Nanobody design against Gar1 from Ignisphaera

A proline, set in a strand just after two threonines and a lysine, is the most distinctive residue of this site on Gar1, a protein of the H/ACA RNA-protein complex. Two phenylalanines and several basic loop residues lie in the same site. Every structure and outcome here is computed, and none has been confirmed by experiment.

Target sequence, possibly a single domain: MVWQYCFCGVTSLTTKPLGSVIHVTKSNYVIVKLSESHELPHVGVEVVNANNEVIGKVIDIIGPTAQPFAVIKPLKHTVTSLLKPTSFLFYRIPRKSGKKGRRHEL

Starting nanobody: QVQLQESGGGLVQAGGSLRLSCAASGRTIYDLTVGWFRQAPGKEREFVATVLNREDPIVYADFVKGRFTLSRDNAKNMVYLQMNSLKPEDTAVYYCGAEEDAYALDDPEDYDYWGQGTQVTVSS

Modelled complex:
Amino acid sequence: MVWQYCFCGVTSLTTKPLGSVIHVTKSNYVIVKLSESHELPHVGVEVVNANNEVIGKVIDIIGPTAQPFAVIKPLKHTVTSLLKPTSFLFYRIPRKSGKKGRRHEL
Amino acid sequence: QVQLQESGGGLVQAGGSLRLSCAASGRTIYDLTVGWFRQAPGKEREFVATVLNREDPIVYADFVKGRFTLSRDNAKNMVYLQMNSLKPEDTAVYYCGAEEDAYALDDPEDYDYWGQGTQVTVSS
Repeated sequence: MVWQYCFCGVTSLTTKPLGSVIHVTKSNYVIVKLSESHELPHVGVEVVNANNEVIGKVIDIIGPTAQPFAVIKPLKHTVTSLLKPTSFLFYRIPRKSGKKGRRHEL
Repeated sequence: QVQLQESGGGLVQAGGSLRLSCAASGRTIYDLTVGWFRQAPGKEREFVATVLNREDPIVYADFVKGRFTLSRDNAKNMVYLQMNSLKPEDTAVYYCGAEEDAYALDDPEDYDYWGQGTQVTVSS
């Protein structure tokens, strides 16, 4: 009953763009330049690569409001050896129903 | 208004290859997120692969496992899906969809524009 479901009726995840890897720190955290002025990911979201393989989780959002960065804690140390600068990553959140709410703001 | 047209479907033996094309008009493909989805009889429309607007990153569904390659040609206003190592379970109608915002890449309900679909049939 633990991590498999959110236990609040959400049955599926959807994939959103996160951004490009710019650096892997000496402490083995992955720094990602977030795409444009997208909706910011929440801390704790799962991060995947282009092949839908899990990389790790967002643990922090840093940097100026005009250009935020995500800090990713990798699932394993070996995951970072496969990441290169400019690798593009994605994140997953529970699927939202209904019309696209983002267009409503325009 | 965006209009999309798929082509390149057909009958192929298992292990074979097909290249699907999605031609767009009304808008520059560079400004659109364009995705491929498929629907087999008795199933819901399933995500295959999407390329983001303006940034060219591509994401694939887990089942693709390196067999398909999506590409975009801005000069011809086309998106292509190269399908290799085809299996009978890849049999479906393939649709290209487009959206102006990069909101939910693998959710067909977030795509505003759709083509008519092209049939892919993989025989064993």

Both chains are numbered sequentially, without an antibody numbering scheme. Replacements are always in the binder, and the target's residues are marked as such. Each round is compared with the parent, the best design up to that point.

Round 1 combines E99D, L105I, D106N and D107N in CDR3, and as far as predicted binding goes, the set is detrimental. It shortens one acid, moves the branch of a leucine and neutralizes two aspartates. Neither the start nor the variant is placed reliably on the target, so contacts offer no explanation. The start remains the parent.

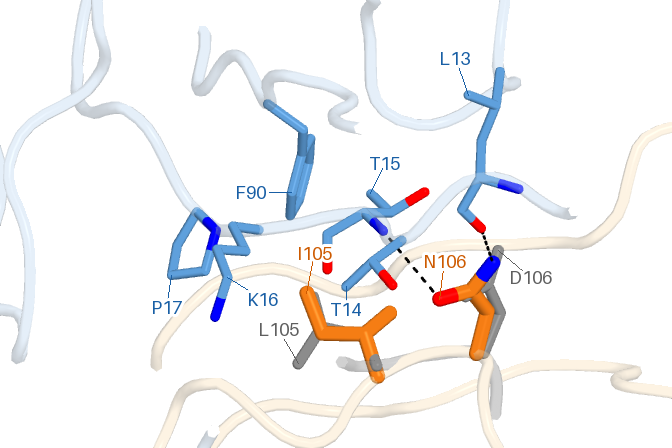
D106N and L105I near target L13 to P17 and F90, with old side chains gray, new ones orange and target residues blue. Dashes in these pictures mark polar contacts in a single prediction; the discussion ignores those that don't recur across predictions.

Round 2 makes P57G in CDR2, and this variant is predicted to bind far more tightly. The binder now has a credible placement, with G57 just grazing target F88 and F90. So light a contact is unlikely to supply the gain. More probably, removing the proline ring frees the backbone or makes room beside the aromatic pair. P57G is carried forward.

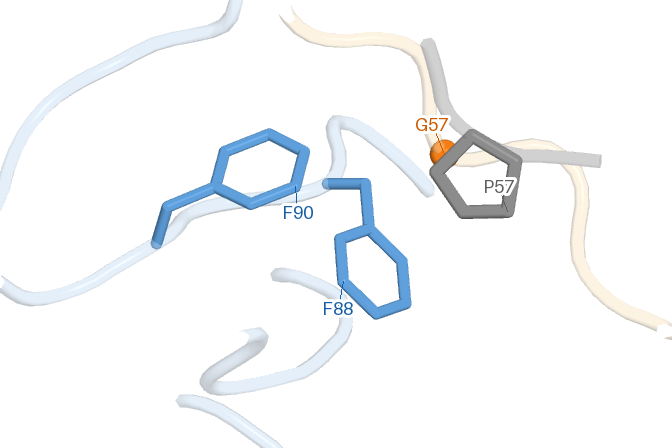
P57G beside target F88 and F90.

Round 3 pairs E99S with D112R in CDR3, and the forecast is little change in binding. Position 99 has no lasting contact as either residue. R112 gives up the aspartate's salt bridge to target K100, while binder Y103 gains contact with target P17 and hydrogen bonds to target Y91 and the E39 backbone. Loss and gain may cancel, and the parent stays.

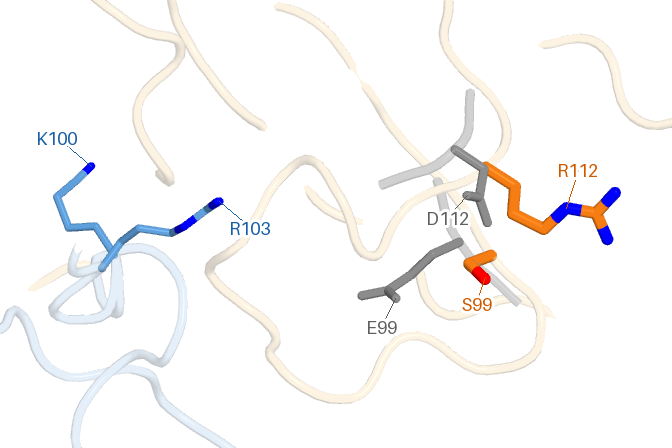
D112R and E99S, with target K100 and R103.

In round 4, Y103D with Y111D in CDR3 is predicted to reduce affinity sharply. In the parent, Y103 rests against target R103, and Y111 has no regular partner on the target. With both rings exchanged for small acids, the placement becomes uncertain. Either replacement could be responsible, and the pair is dropped.

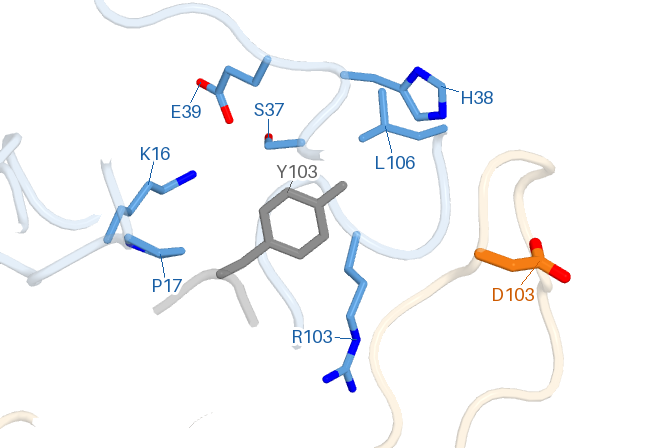
Y103D laid onto the parent's pose, near target K16, P17, H38 and R103.

Round 5 tries E109K in CDR3, which is detrimental for modelled binding. E109 only brushes target G98, and the lysine finds no stable partner. The salt bridge from binder D101 to target R103 also disappears. A positive charge plausibly sits poorly beside this basic target loop, so E109 stays.

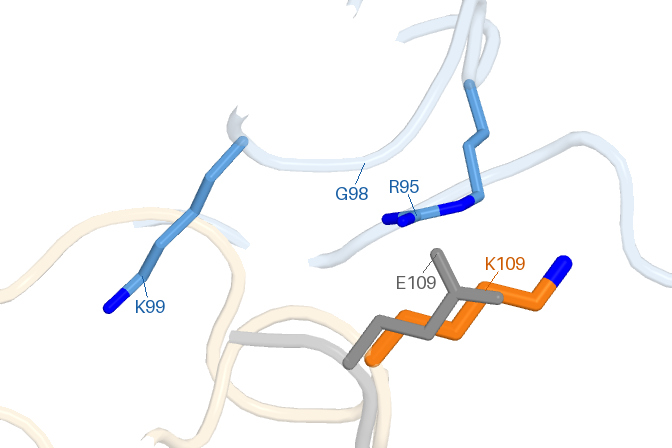
E109K near target R95, G98 and K99.

Following E55P, E99Y, D106Y and D107E in round 6, the binder is expected to bind much less tightly. In the parent, E55 lies against target F88, D106 hydrogen-bonds to target T14 and T15, and D107 forms a salt bridge with target R95; E99 has no consistent contact. The variant cannot be placed with confidence and is discarded. A tyrosine may be too large for the close polar fit at 106, though nothing isolates it.

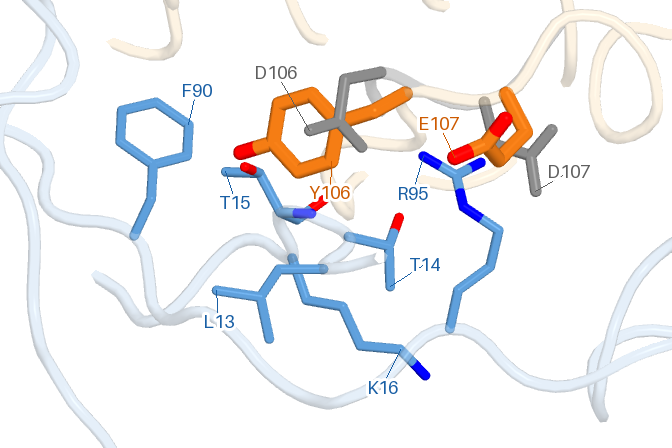
D106Y and D107E laid onto the parent's pose, near target T14, T15 and R95.

Round 7 brings L52K in CDR2 and D101N in CDR3, a pair computed to be highly detrimental to binding. L52 sits against target P17 and F88, a nonpolar surface that should suit leucine better than lysine. D101 forms a salt bridge with target R103, which a neutral amide cannot keep. Either change could explain why the pose becomes unreliable, and neither is kept.

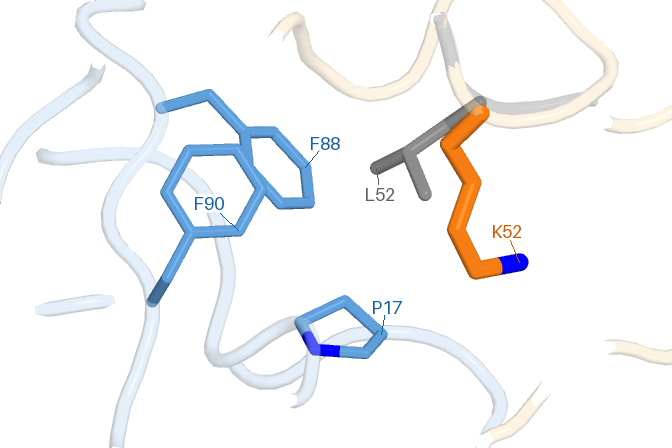
L52K laid onto the parent's pose, beside target P17, F88 and F90.

Round 8 combines Y103D with D110E, and the variant is predicted to bind more tightly than the parent. Position 103 trades its contact with target R103 for a salt bridge to target K16. E110 loses the aspartate's hydrogen bonds and packing with target K100, and binder D101 leaves target R103 for target H38. The new charge pair may outweigh these losses, though the credit cannot be divided. Both replacements are carried forward, and in hindsight Y111D looks the likelier cause of the drop in round 4.

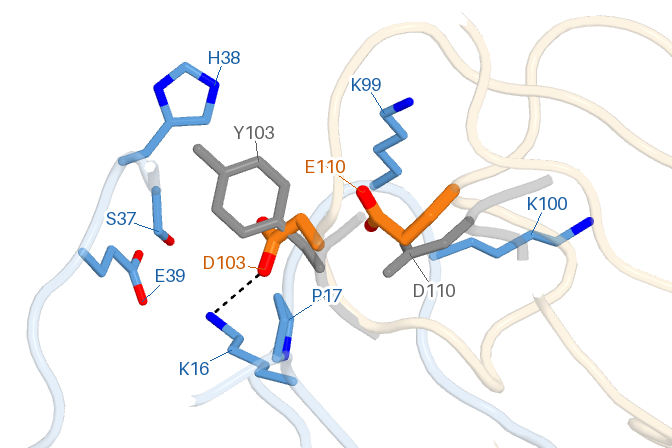
Y103D and D110E, with target K16, H38, K99 and K100.

Round 9 makes E55L, A102P, D106N and D107W, and the short version is likely better binding. L55 keeps the contact with target F88, now with a nonpolar side chain, while P102 loses the alanine's faint touch on target P17 and S37. N106 stays against target T14 and T15 and hydrogen-bonds to the target backbone at L13 and T15. W107 spreads over target S12, L13, T14 and R95 and hydrogen-bonds to T14.

The salt bridge to target R95 passes from binder D107 to E109. Binder D101 loses its packing with target H38, and D103 exchanges its salt bridge to target K16 for a hydrogen bond from its own backbone. Broader coverage of the strand is a plausible source of the gain, but no replacement is tested alone. All four enter the parent.

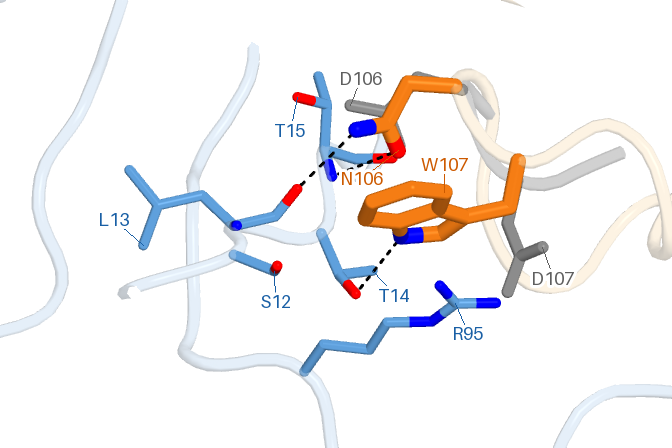
D106N and D107W beside target S12, L13, T14, T15 and R95.

In round 10, L55H in CDR2 is predicted to preserve affinity. Histidine touches target F88 more lightly than leucine does, apparently at little cost, which suggests a tolerant position. The parent keeps L55.

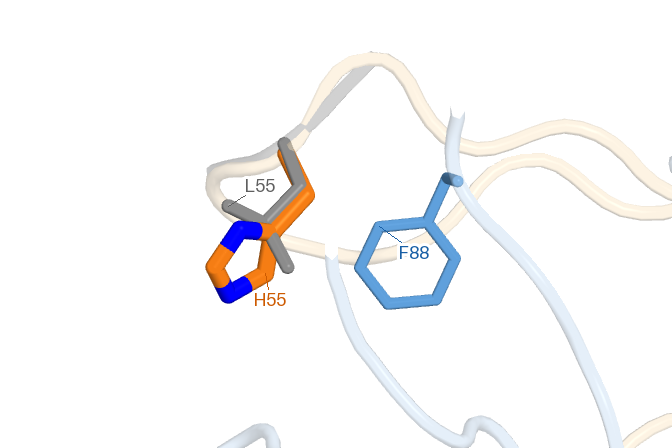
L55H beside target F88.

Round 11 pairs L52M with N53L in CDR2, and for predicted binding this is strongly detrimental. L52 lies on target P17 and F88, whereas N53 has no persistent partner. Methionine keeps the nonpolar character at 52, yet the variant has no dependable placement. The pair is dropped, with the cause unresolved.

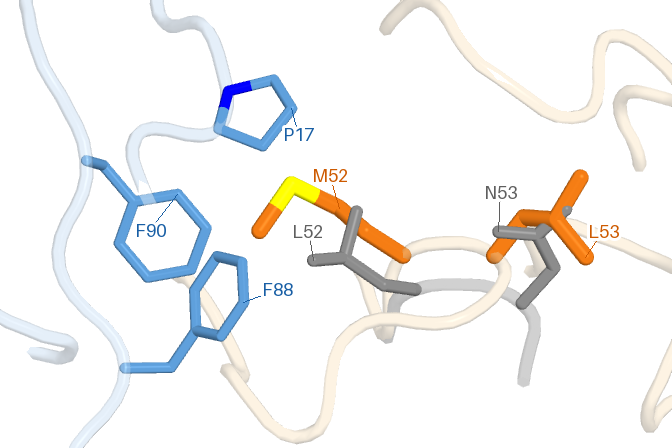
L52M and N53L laid onto the parent's pose, near target P17, F88 and F90.

Following N53L alone in round 12, the binder is expected to bind much less tightly. The placement is again uncertain, so this replacement could account for round 11 without L52M. Target contacts do not explain it. The asparagine may help shape CDR2, and it stays.

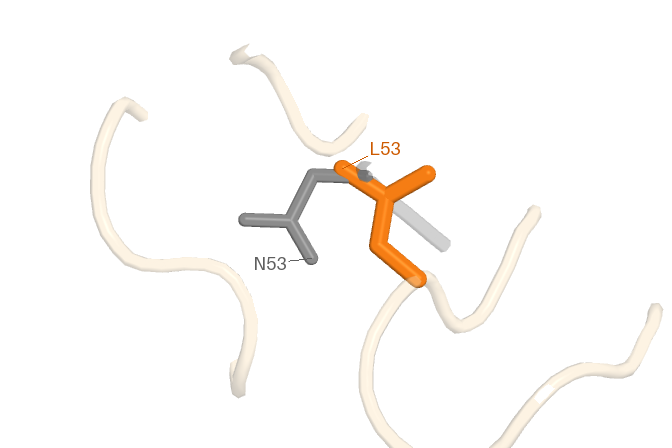
N53L laid onto the parent's pose, with no target residue close enough to draw.

Round 13 tests E110V in CDR3, which is computed to be very harmful to binding. E110 only skims target G101 and R102, yet with valine the pose is no longer trustworthy. An acid may suit this basic neighborhood, or a beta-branched residue may distort the binder's loop. E110 is retained.

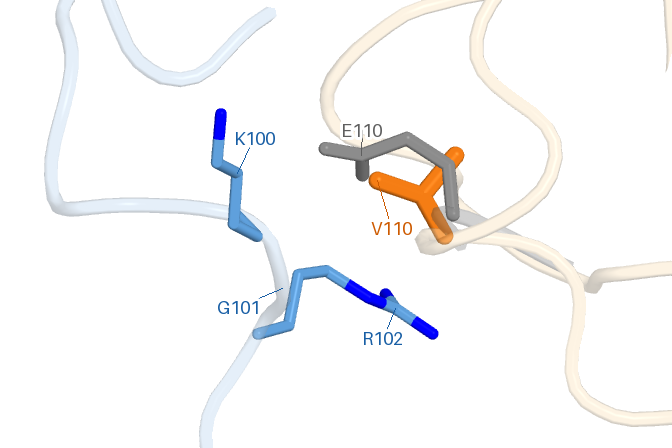
E110V laid onto the parent's pose, near target K100, G101 and R102.

Round 14 introduces L52F, I58L, P102Y and L105F, and the variant is predicted to bind far less tightly. In the parent, L52 and L105 both meet target P17, with L52 also on target F88 and L105 on target F90. The L105 backbone pairs with that of target T15. I58 grazes target A50 and F90, and P102 has no regular contact. Larger rings may crowd the leucine sites, but with no reliable placement the blame cannot be assigned. The parent stands.

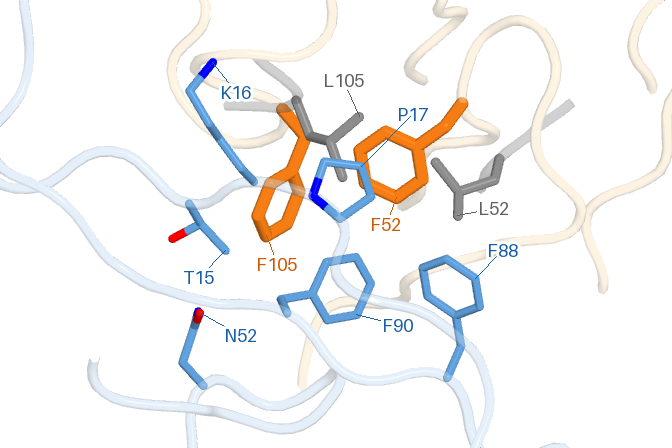
L105F and L52F near target T15, P17, F88 and F90.

Round 15 makes D103L in CDR3, and the forecast is much worse binding, with the placement in doubt. D103 hydrogen-bonds to target K16 through its backbone, which leucine could in principle also do. The acid may instead matter for loop shape or for attraction to nearby basic residues, although tyrosine served here in an earlier parent. D103 stays.

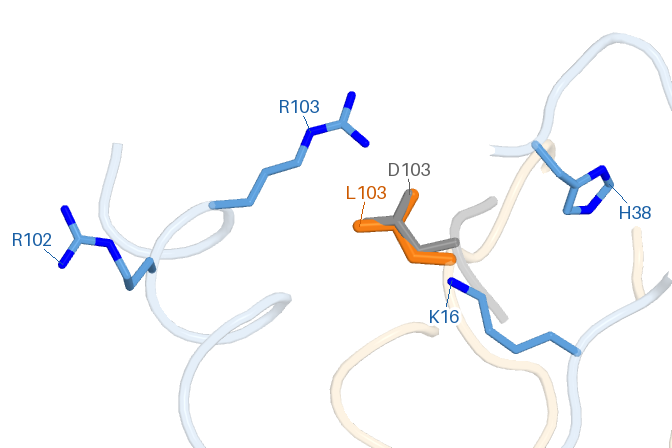
D103L near target K16, H38, R102 and R103.

In round 16, E99D in CDR3 is predicted to reduce affinity greatly. E99 makes no sustained contact, yet shortening it by one carbon leaves the binder without a convincing pose. The contacts do not explain this, and serine was tolerated alongside D112R in round 3, so glutamate may not be uniquely required. The replacement is not kept.

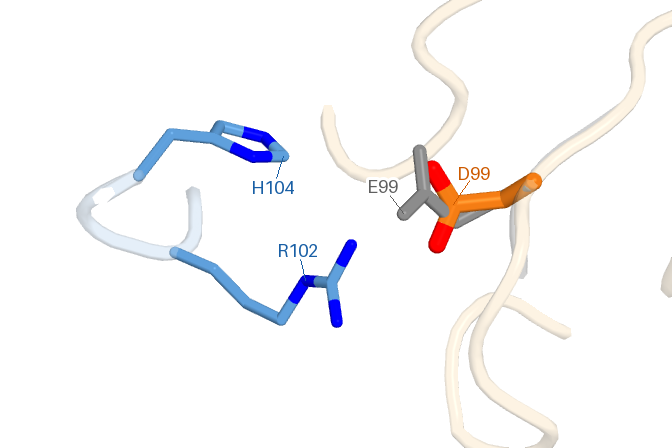
E99D laid onto the parent's pose, near target R102 and H104.

Round 17 combines L52I, G57K, D101M and E109P, and for modelled binding the set is severely detrimental. In the parent, L52 and G57 face the target's nonpolar patch around F88, D101 brushes target H38, and E109 forms a salt bridge with target R95 while lying against target K100. Proline cannot make that bridge, and lysine adds bulk and charge where glycine had neither. Any of the four may contribute to the unsettled placement, and all are discarded.

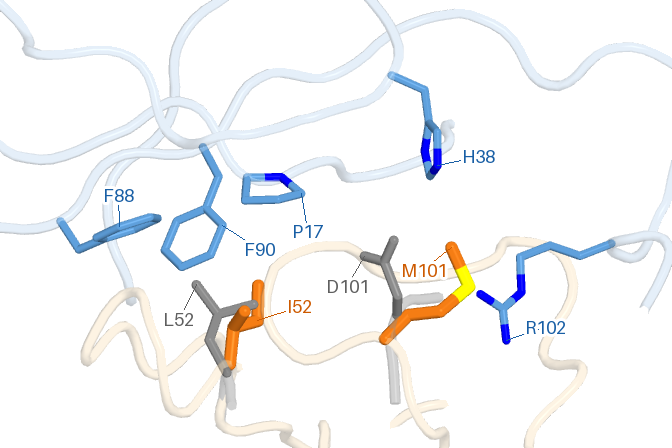
L52I and D101M laid onto the parent's pose, near target P17, H38, F88 and R102.

Following V59M in CDR2 and E99K in CDR3 in round 18, the binder is expected to bind less tightly. M59 keeps the valine's contacts with target A50 and F90 and reaches on to target T15 and N52, while position 99 still has no partner. Binder L52 and L105 both leave target P17, gaining target F90 and T15 respectively. Binder P102 moves onto the target proline, and D103 loses its bond to target K16. The longer methionine may displace its neighbors, or the charge reversal may be at fault. The parent is unchanged.

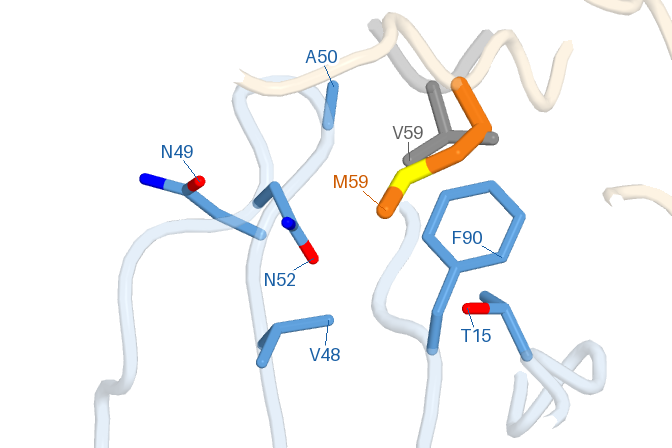
V59M among target T15, A50, N52 and F90.

Round 19 pairs N53L with V59M, which is predicted to be highly detrimental to binding. V59 rests on target A50 and F90 in the parent, N53 has no fixed partner, and the variant cannot be placed reliably. N53L does comparable damage alone, so this says little about methionine. Neither is kept.

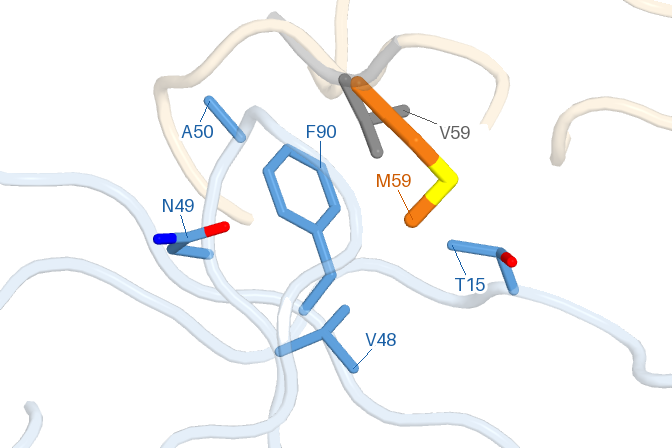
V59M laid onto the parent's pose, near target T15, A50 and F90.

The best design overall comes from round 9 and carries E55L, P57G, A102P, Y103D, D106N, D107W and D110E. It is predicted to bind far better than the start, with moderate confidence in the modelled interface.

Its sequence: QVQLQESGGGLVQAGGSLRLSCAASGRTIYDLTVGWFRQAPGKEREFVATVLNRLDGIVYADFVKGRFTLSRDNAKNMVYLQMNSLKPEDTAVYYCGAEEDPDALNWPEEYDYWGQGTQVTVSS

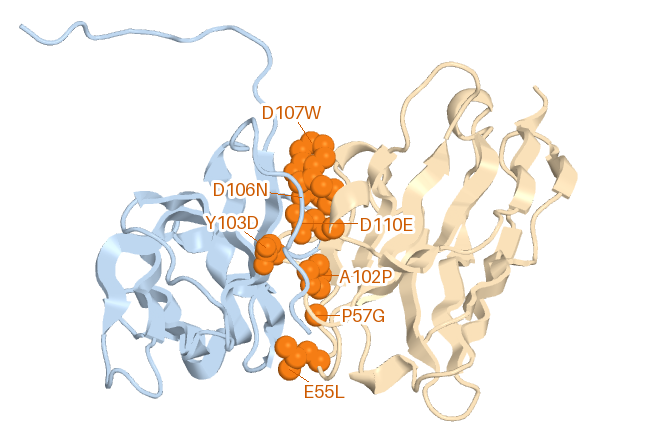
The final complex, with the target pale blue, the binder pale orange and side chains that differ from the start as orange spheres.

The predictions favor a binder that covers target P17, F88, F90 and A50 with medium-sized aliphatic side chains, here L52, V59 and L105, with glycine at 57 and some freedom at 55. Backbone hydrogen bonds join binder L105 to target T15, binder D103 to target K16, and framework Y60 to target A50 and N52. Along target S12 to T15, the favored design uses a small polar residue at 106 and tryptophan at 107, though these arrive as part of a group. Acids are preferred at 103, 109 and 110, with E109 pairing with target R95.

The predictions disfavor proline at 57, lysine at 109, leucine at 103 and valine at 110. Larger residues at 52, 59 and 105 appear only in combinations that fare worse, so they warrant caution without being individually ruled out. N53L and E99D are also best avoided: each alone sharply weakens predicted binding, although neither position holds a lasting contact with the target.